# Nanobody design against phosphomannomutase

A methionine on a surface helix, flanked by lysines and glutamates, marked the centre of this site on phosphomannomutase from Gammaproteobacteria. The target–binder complexes were modelled, and every binding outcome was a prediction drawn from them rather than a measurement.

Target sequence: MLLAAAGEGVISTLVKALPQRFTHSDRIQSFATEKSQMMIAEGKSDLANLLTLLGFDNVEIKSVDETDGLRITLSDQRIVHLRPSGNAPELRCYVEADSYENSKDCVERSLRYVQSL

Starting nanobody: QVQLVESGGGLVQPGGSLRLSCAASGFTDSNYRSGWFRQDPGKEREFVAALRSIDGSTAYADSVKGRFTISRDNAKNTLYLQMNNPKPEDTAVYYCARFVLRPGGGFFGARAYWGQGTQVTVSS

Co-folded model of the target and the binder:
Amino acid sequence: MLLAAAGEGVISTLVKALPQRFTHSDRIQSFATEKSQMMIAEGKSDLANLLTLLGFDNVEIKSVDETDGLRITLSDQRIVHLRPSGNAPELRCYVEADSYENSKDCVERSLRYVQSL
Amino acid sequence: QVQLVESGGGLVQPGGSLRLSCAASGFTDSNYRSGWFRQDPGKEREFVAALRSIDGSTAYADSVKGRFTISRDNAKNTLYLQMNNPKPEDTAVYYCARFVLRPGGGFFGARAYWGQGTQVTVSS
Repeated sequence: MLLAAAGEGVISTLVKALPQRFTHSDRIQSFATEKSQMMIAEGKSDLANLLTLLGFDNVEIKSVDETDGLRITLSDQRIVHLRPSGNAPELRCYVEADSYENSKDCVERSLRYVQSL
Repeated sequence: QVQLVESGGGLVQPGGSLRLSCAASGFTDSNYRSGWFRQDPGKEREFVAALRSIDGSTAYADSVKGRFTISRDNAKNTLYLQMNNPKPEDTAVYYCARFVLRPGGGFFGARAYWGQGTQVTVSS
């Protein structure tokens, strides 16, 4: 332990200085593959609009990876990934954020929007 | 009593063009998504293009962007797929689909209706 002699408070400070990455995922079951493909294609046609509808305000797209559904990295380093399942008719949403609560909220909001389409 | 009937398939040469039609009958709903899908034997059905009834907005699979155009004629209740510059990999059975949104259910709960398909063969 680099800071064992300095006690618990210094260790806690060092942990807080490190980047914190938290993930959450959830799914919509019984969601036909064709529907997922259509929804992803519609979202890709206007990504800024998609992000606004999912509730991601005041952020810009840093990168997009389309090799497995739609994986968007935002300017605040959050990741939003809409992914059709390979082994069941379902759509999965995965979010990485700076807290568990933020990642969970983003997933719930995104899937709520998809279900309302 | 609802029906989707595709037509216009056939043999086309690379670099040519072909227009598919999908005549819809018996539908009364105004809020739906229309689409074209395609399938090779032994493979899963693949999305090609979509059109939303409400606002006319369109979306395309990356493999066909810039070459295919989806459109509709509301007076004839007919959906089209204009296939320009087709490639051998576009060879497939093309299916027309309509996803009719249920009241209060949105797209998730939409009921899917499918045509019987029309063969498109792009000579190599």

Numbering ran sequentially along each chain, without an antibody scheme. In the starting model, target Met38 was surrounded by binder Arg33 (CDR1), Ala50 (CDR2), Phe99 and Phe107 (CDR3), and Phe37 and Phe47 (framework). Binder Arg33 and Asp62 formed salt bridges with target Glu42 and Lys44, respectively. Each variant was made from the best design so far and compared with it, and only improvements were carried forward.

1. With Phe108 to Val and Gly109 to His in CDR3, the nanobody was predicted to bind much more weakly. Phe108 had rested against target Ile28, Phe31 and Gln115, while Gly109 had grazed target Lys35. No reliable pose emerged. Valine may have been too short for the hydrophobic patch, or histidine may have crowded the loop, but the effects were not separated.

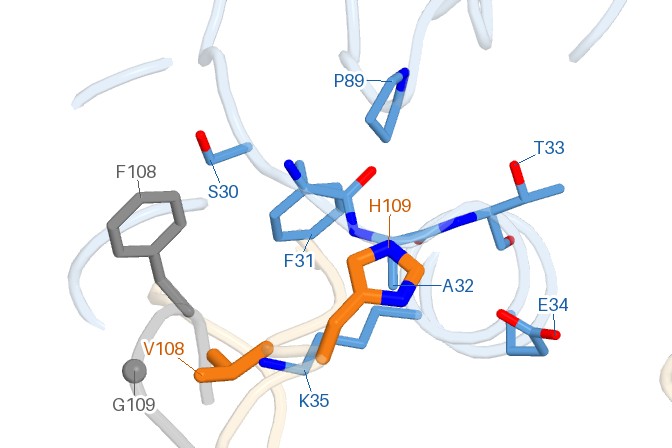
Phe108 to Val and Gly109 to His are laid onto the earlier pose near target Phe31, Glu34 and Lys35, with old side chains gray, new ones orange and target residues blue. Throughout, dashed lines are the polar contacts of just the one model drawn; a bond that most other predictions lack is treated as absent in the text.

2. Ala59 to Tyr in CDR2 left predicted binding essentially unchanged. Tyrosine kept alanine's contacts with target Ala41 and Glu42 and also reached target Ser45. Binder Arg52 gained a salt bridge to target Glu42, while binder Phe107 traded its packing against target Lys35 and Leu117 for target Met39. The ring apparently fitted, with gains and losses that may have cancelled.

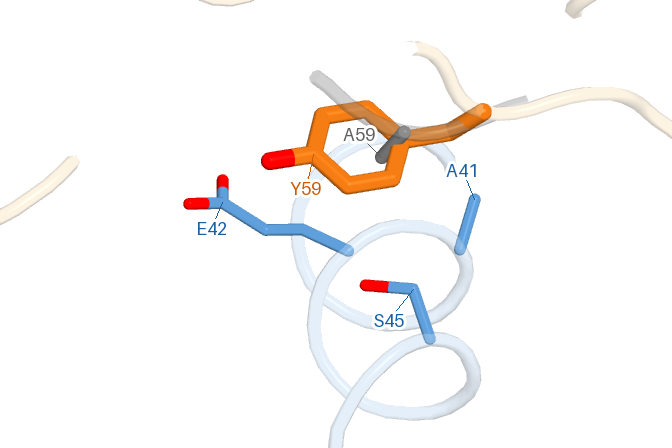
Ala59 to Tyr is shown beside target Ala41, Glu42 and Ser45.

3. Ala59 to Arg in CDR2 and Phe99 to Tyr in CDR3 greatly reduced predicted binding. Ala59 had touched target Ala41 and Glu42, and Phe99 had lain against target Lys35 and Met38. The variant could not be placed with confidence. Since position 59 had accepted tyrosine, bulk there seemed a less likely cause than the new charge or a hydroxyl buried at position 99.

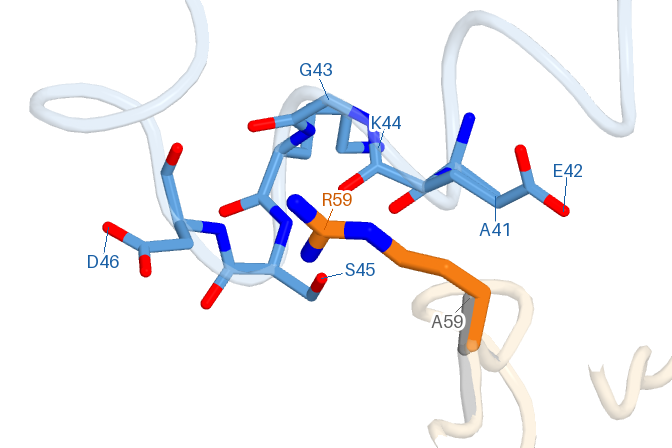
Ala59 to Arg is laid onto the earlier pose near target Ala41, Glu42 and Lys44.

4. Leu101 to Pro and Ala112 to Glu, both in CDR3, improved predicted binding. Proline gave up leucine's faint contact with target Leu117. Glutamate formed a salt bridge with target Lys35, where alanine had made no lasting contact. Binder Arg45 also paired with target Glu34, although binder Arg33 left target Met38 and binder Phe108 and Ala110 lost their backbone hydrogen bonds to target Lys35. Charge pairing or a stiffer loop could have helped, and both substitutions were kept.

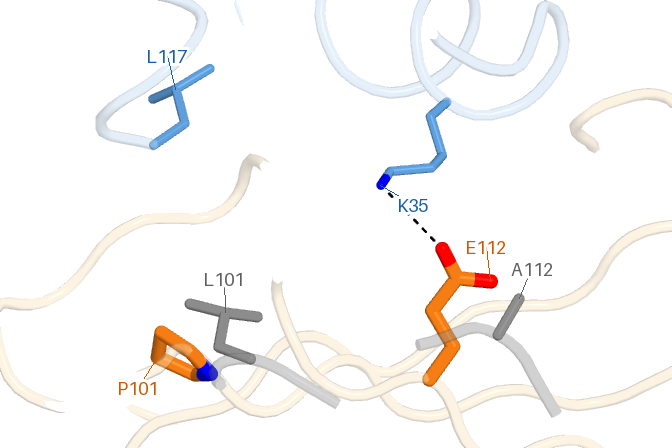
Leu101 to Pro and Ala112 to Glu appear with target Lys35 and Leu117.

5. The variant with Arg102 to Pro in CDR3 was predicted to bind more tightly and was carried forward. Neither residue touched the target consistently. However, both backbone hydrogen bonds to target Lys35 returned, as did the contact between binder Arg33 and target Met38, while binder Glu112 lost its salt bridge. Proline restricts the backbone, so it may have favored a loop shape suited to the site.

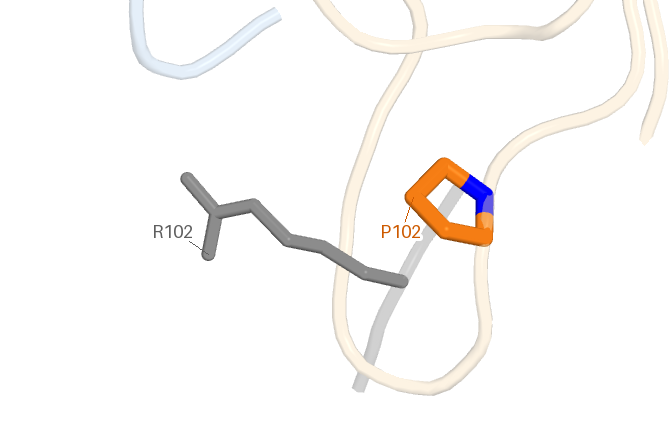
Arg102 to Pro is shown with no target residue close enough to draw.

6. After Phe99 to Val and Ala110 to Trp in CDR3, predicted binding was sharply reduced. Phe99 had covered target Lys35 and Met38, and Ala110 had hydrogen-bonded to that lysine through its backbone. The nanobody adopted a different pose, with Val99 against target Val10, Ile11 and Leu14, and Trp110 against target Ile11. Removing one ring, adding another, or both probably spoiled the original fit.

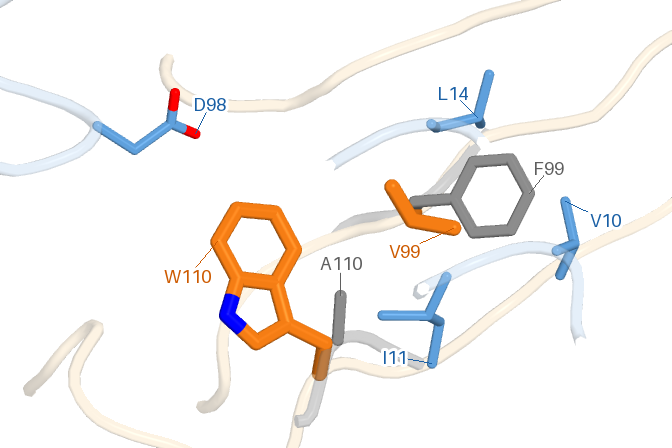
Phe99 to Val and Ala110 to Trp appear near target Val10, Ile11 and Leu14, with the old binder laid onto the new pose.

7. Ser34 to Arg in CDR1 and Arg52 to Tyr in CDR2 gave a variant predicted to bind far more weakly. Ser34 had only brushed target Met38, and Arg52 had leaned on target Glu42. No dependable pose was found. Crowding by the new arginine or loss of positive charge beside the glutamate could have been responsible.

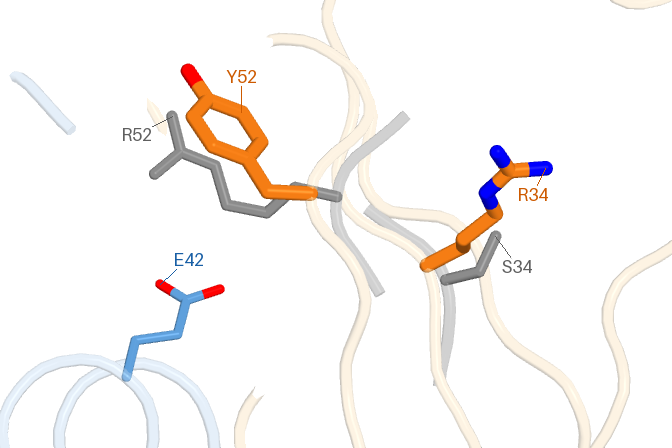
Ser34 to Arg and Arg52 to Tyr are shown with target Glu42.

8. With Asn31 to Thr in CDR1 and Arg111 to Glu in CDR3, predicted binding was improved, and both substitutions were retained. Neither position engaged the target steadily before or after. The binder's net charge shifted in the negative direction, but the contacts did not explain the gain.

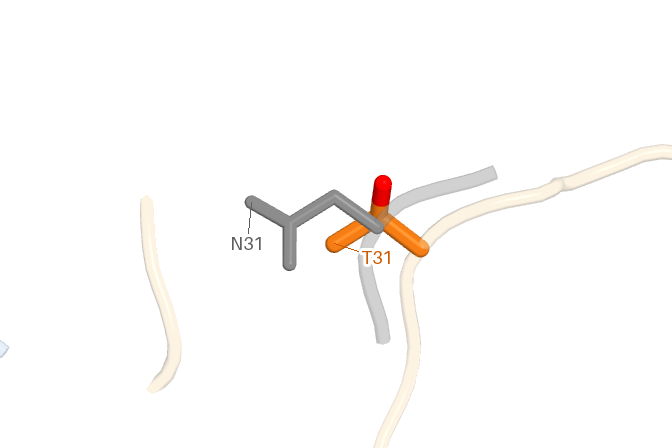
Asn31 to Thr is shown with no target residue near enough to draw.

9. Phe99 to Asp and Ala110 to Thr in CDR3 strongly reduced predicted binding. Both original residues had engaged target Lys35, and Phe99 had also met target Met38. The variant had no convincing pose. Aspartate might in principle pair with lysine, but it was probably a poor replacement for a ring beside methionine, and the branched threonine may have added to the cost.

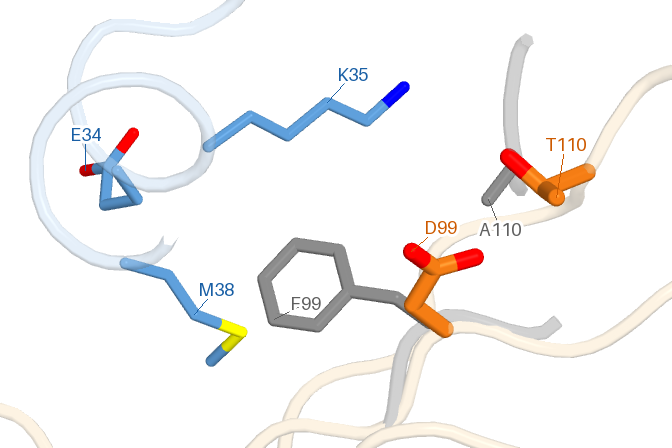
Phe99 to Asp and Ala110 to Thr are laid onto the earlier pose beside target Glu34, Lys35 and Met38.

10. Carrying Phe107 to Met and Ala110 to Val in CDR3, the nanobody was predicted to bind much more weakly. Phe107 had nestled against target Lys35, Met38 and Leu117. In a shifted pose, Met107 merely skimmed target Gln115 and Ser116, and Val110 met target Ser116 and Leu117 instead of bonding to target Lys35. Binder Phe108 lost its contact with target Ile28 and its bond to target Lys35. Either substitution could have unseated the loop.

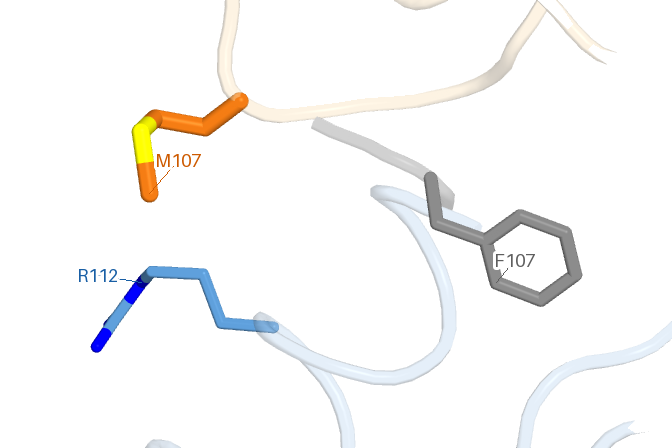
Phe107 to Met appears near target Arg112, with the old binder laid onto the new pose.

11. Ala110 to Ser alone reduced predicted binding. This CDR3 position lost its backbone hydrogen bond to target Lys35 and made no lasting contact in its place. Serine offers the same backbone groups, so its hydroxyl may have altered the local conformation or favored contact with water.

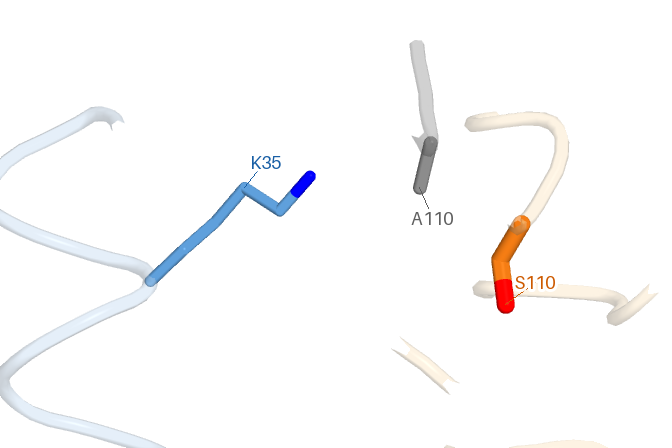
Ala110 to Ser is shown beside target Lys35.

12. Gly35 to Phe in CDR1 greatly reduced predicted binding. Glycine had just reached target Met38, and the variant could not be reliably positioned. The large ring probably took up space needed by the methionine or the binder residues around it.

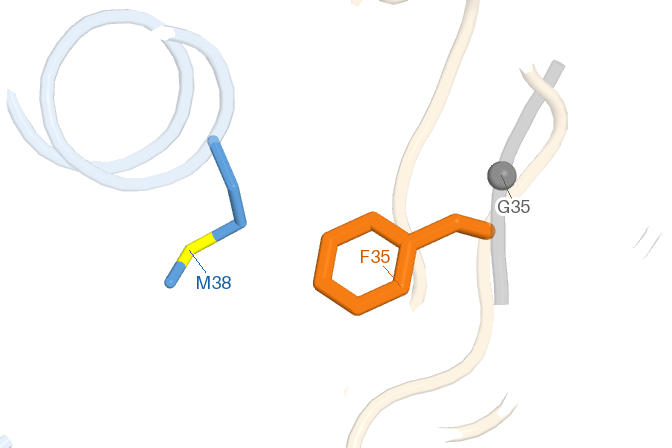
Gly35 to Phe is shown with target Met38.

13. With Glu112 to Gln in CDR3, predicted binding stayed about the same. Glutamate had rested on target Lys35 but also sat near the like charge of target Glu34. Glutamine only brushed those two and target Ala32, while binder Phe99 gained contact with target Glu34. Relief of repulsion may have offset the lost packing, and the charge appeared dispensable. Glu112 remained.

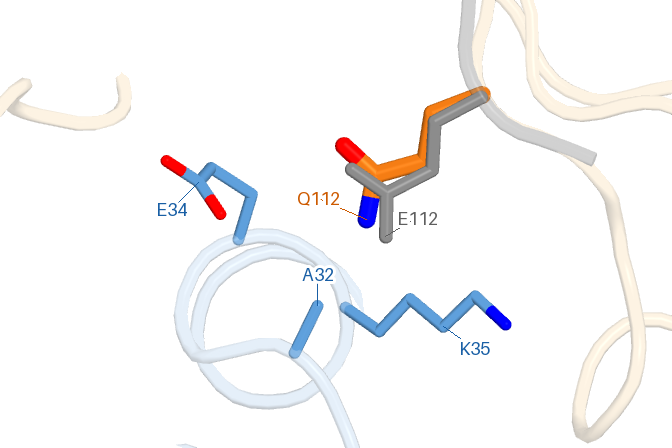
Glu112 to Gln appears beside target Ala32, Glu34 and Lys35.

14. The variant with Gly35 to Pro in CDR1 was predicted to bind more weakly. Proline made fuller contact with target Met38 than glycine had, but binder Phe37 lost its own contact there. A renewed salt bridge from binder Glu112 to target Lys35 did not compensate. The penalty was milder than with phenylalanine, consistent with limited room at this position.

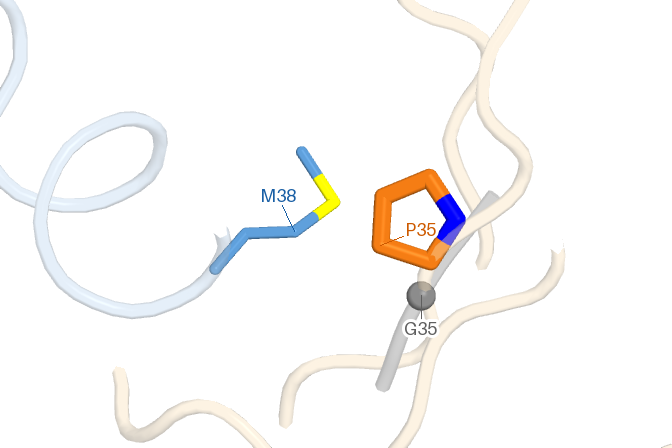
Gly35 to Pro is shown with target Met38.

15. Phe107 to Ala and Gly109 to Asp in CDR3 reduced predicted binding by a wide margin. Ala107 kept the backbone bond to target Leu117, touched target Met39 and hydrogen-bonded to target Lys35, but no longer reached target Met38. Asp109 lost glycine's light contact with target Lys35, which paired with binder Glu112. Binder Phe37 also left target Met38, and binder Phe108 lost a backbone bond to target Leu117. Uncovering the methionine was a plausible cause, although replacing glycine may also have strained the loop.

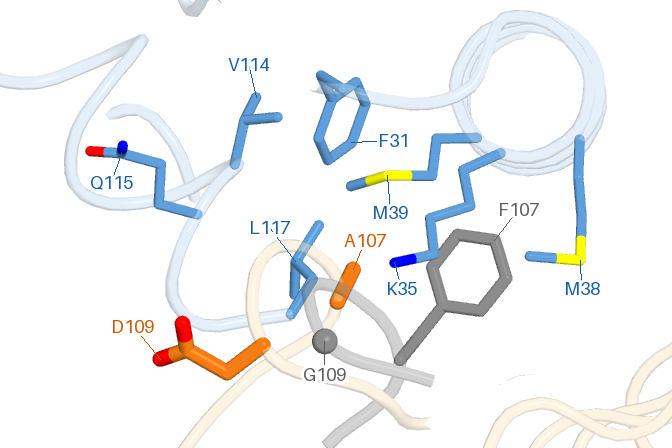
Phe107 to Ala and Gly109 to Asp appear among target Lys35, Met38, Met39 and Leu117.

16. With Arg33 to Ile in CDR1 and Phe107 to Leu in CDR3, the nanobody was predicted to bind far more weakly. Both original residues had flanked target Met38, and Arg33 had paired with target Glu42. No trustworthy pose resulted. Isoleucine cannot form that salt bridge and leucine lacks a flat aromatic face, so either loss may have mattered.

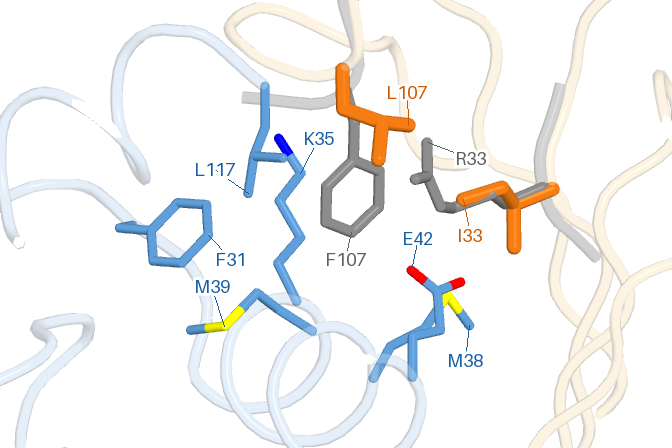
Arg33 to Ile and Phe107 to Leu are laid onto the earlier pose near target Met38, Glu42 and Leu117.

17. Gly35 to Phe in CDR1 together with Phe107 to Tyr in CDR3 severely reduced predicted binding. The original residues had both bordered target Met38, and the variant's placement was uncertain. Gly35 to Phe had already caused a large drop alone, so this revealed little about tyrosine at position 107.

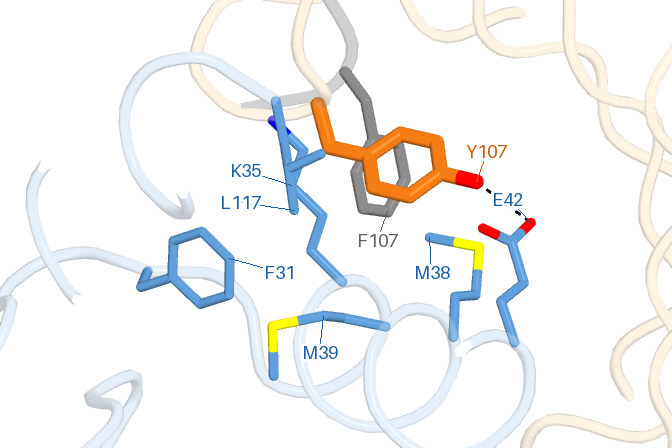
Phe107 to Tyr is shown near target Lys35, Met38 and Leu117.

The best design overall was variant 8, which carried Asn31 to Thr, Leu101 to Pro, Arg102 to Pro, Arg111 to Glu and Ala112 to Glu. It was predicted to bind much more tightly than the starting nanobody, with moderate confidence in its modelled interface.

Final sequence: QVQLVESGGGLVQPGGSLRLSCAASGFTDSTYRSGWFRQDPGKEREFVAALRSIDGSTAYADSVKGRFTISRDNAKNTLYLQMNNPKPEDTAVYYCARFVPPPGGGFFGAEEYWGQGTQVTVSS

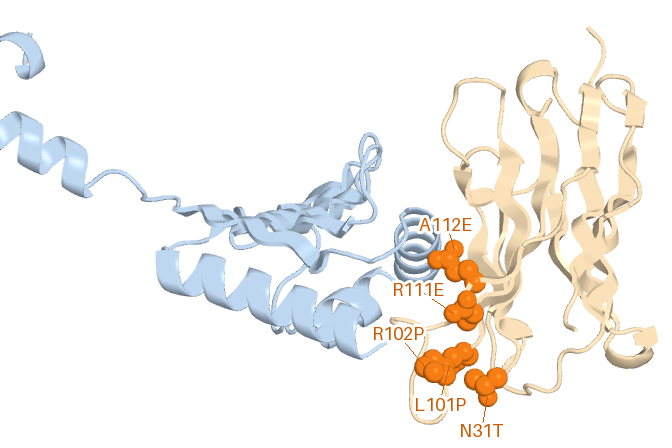
The whole final complex shows the target in pale blue, the binder in pale orange and the side chains that differ from the start as orange spheres.

The predictions favored a largely aromatic enclosure for target Met38, built from binder Phe37, Phe47, Phe99 and Phe107, with the small Ala50 and Gly35 leaving room. Binder Phe108 covered target Ile28 and Phe31, and the CDR3 backbone at positions 107, 108 and 110 supplied hydrogen bonds to target Lys35 and Leu117. Around this core, positive binder Arg33 and negative Asp62 matched target Glu42 and Lys44. Support for these roles came mostly from contacts and paired substitutions, and the framework was never varied.

Predicted gains came from outside the core, including proline at binder position 102, while Tyr59 and Gln112 were tolerated. The predictions disfavored enlarging Gly35, replacing Ala110 even with serine, and every pair of substitutions that removed Phe99, Phe107 or Phe108. An extra salt bridge to target Lys35 did not make up for disturbed packing around target Met38.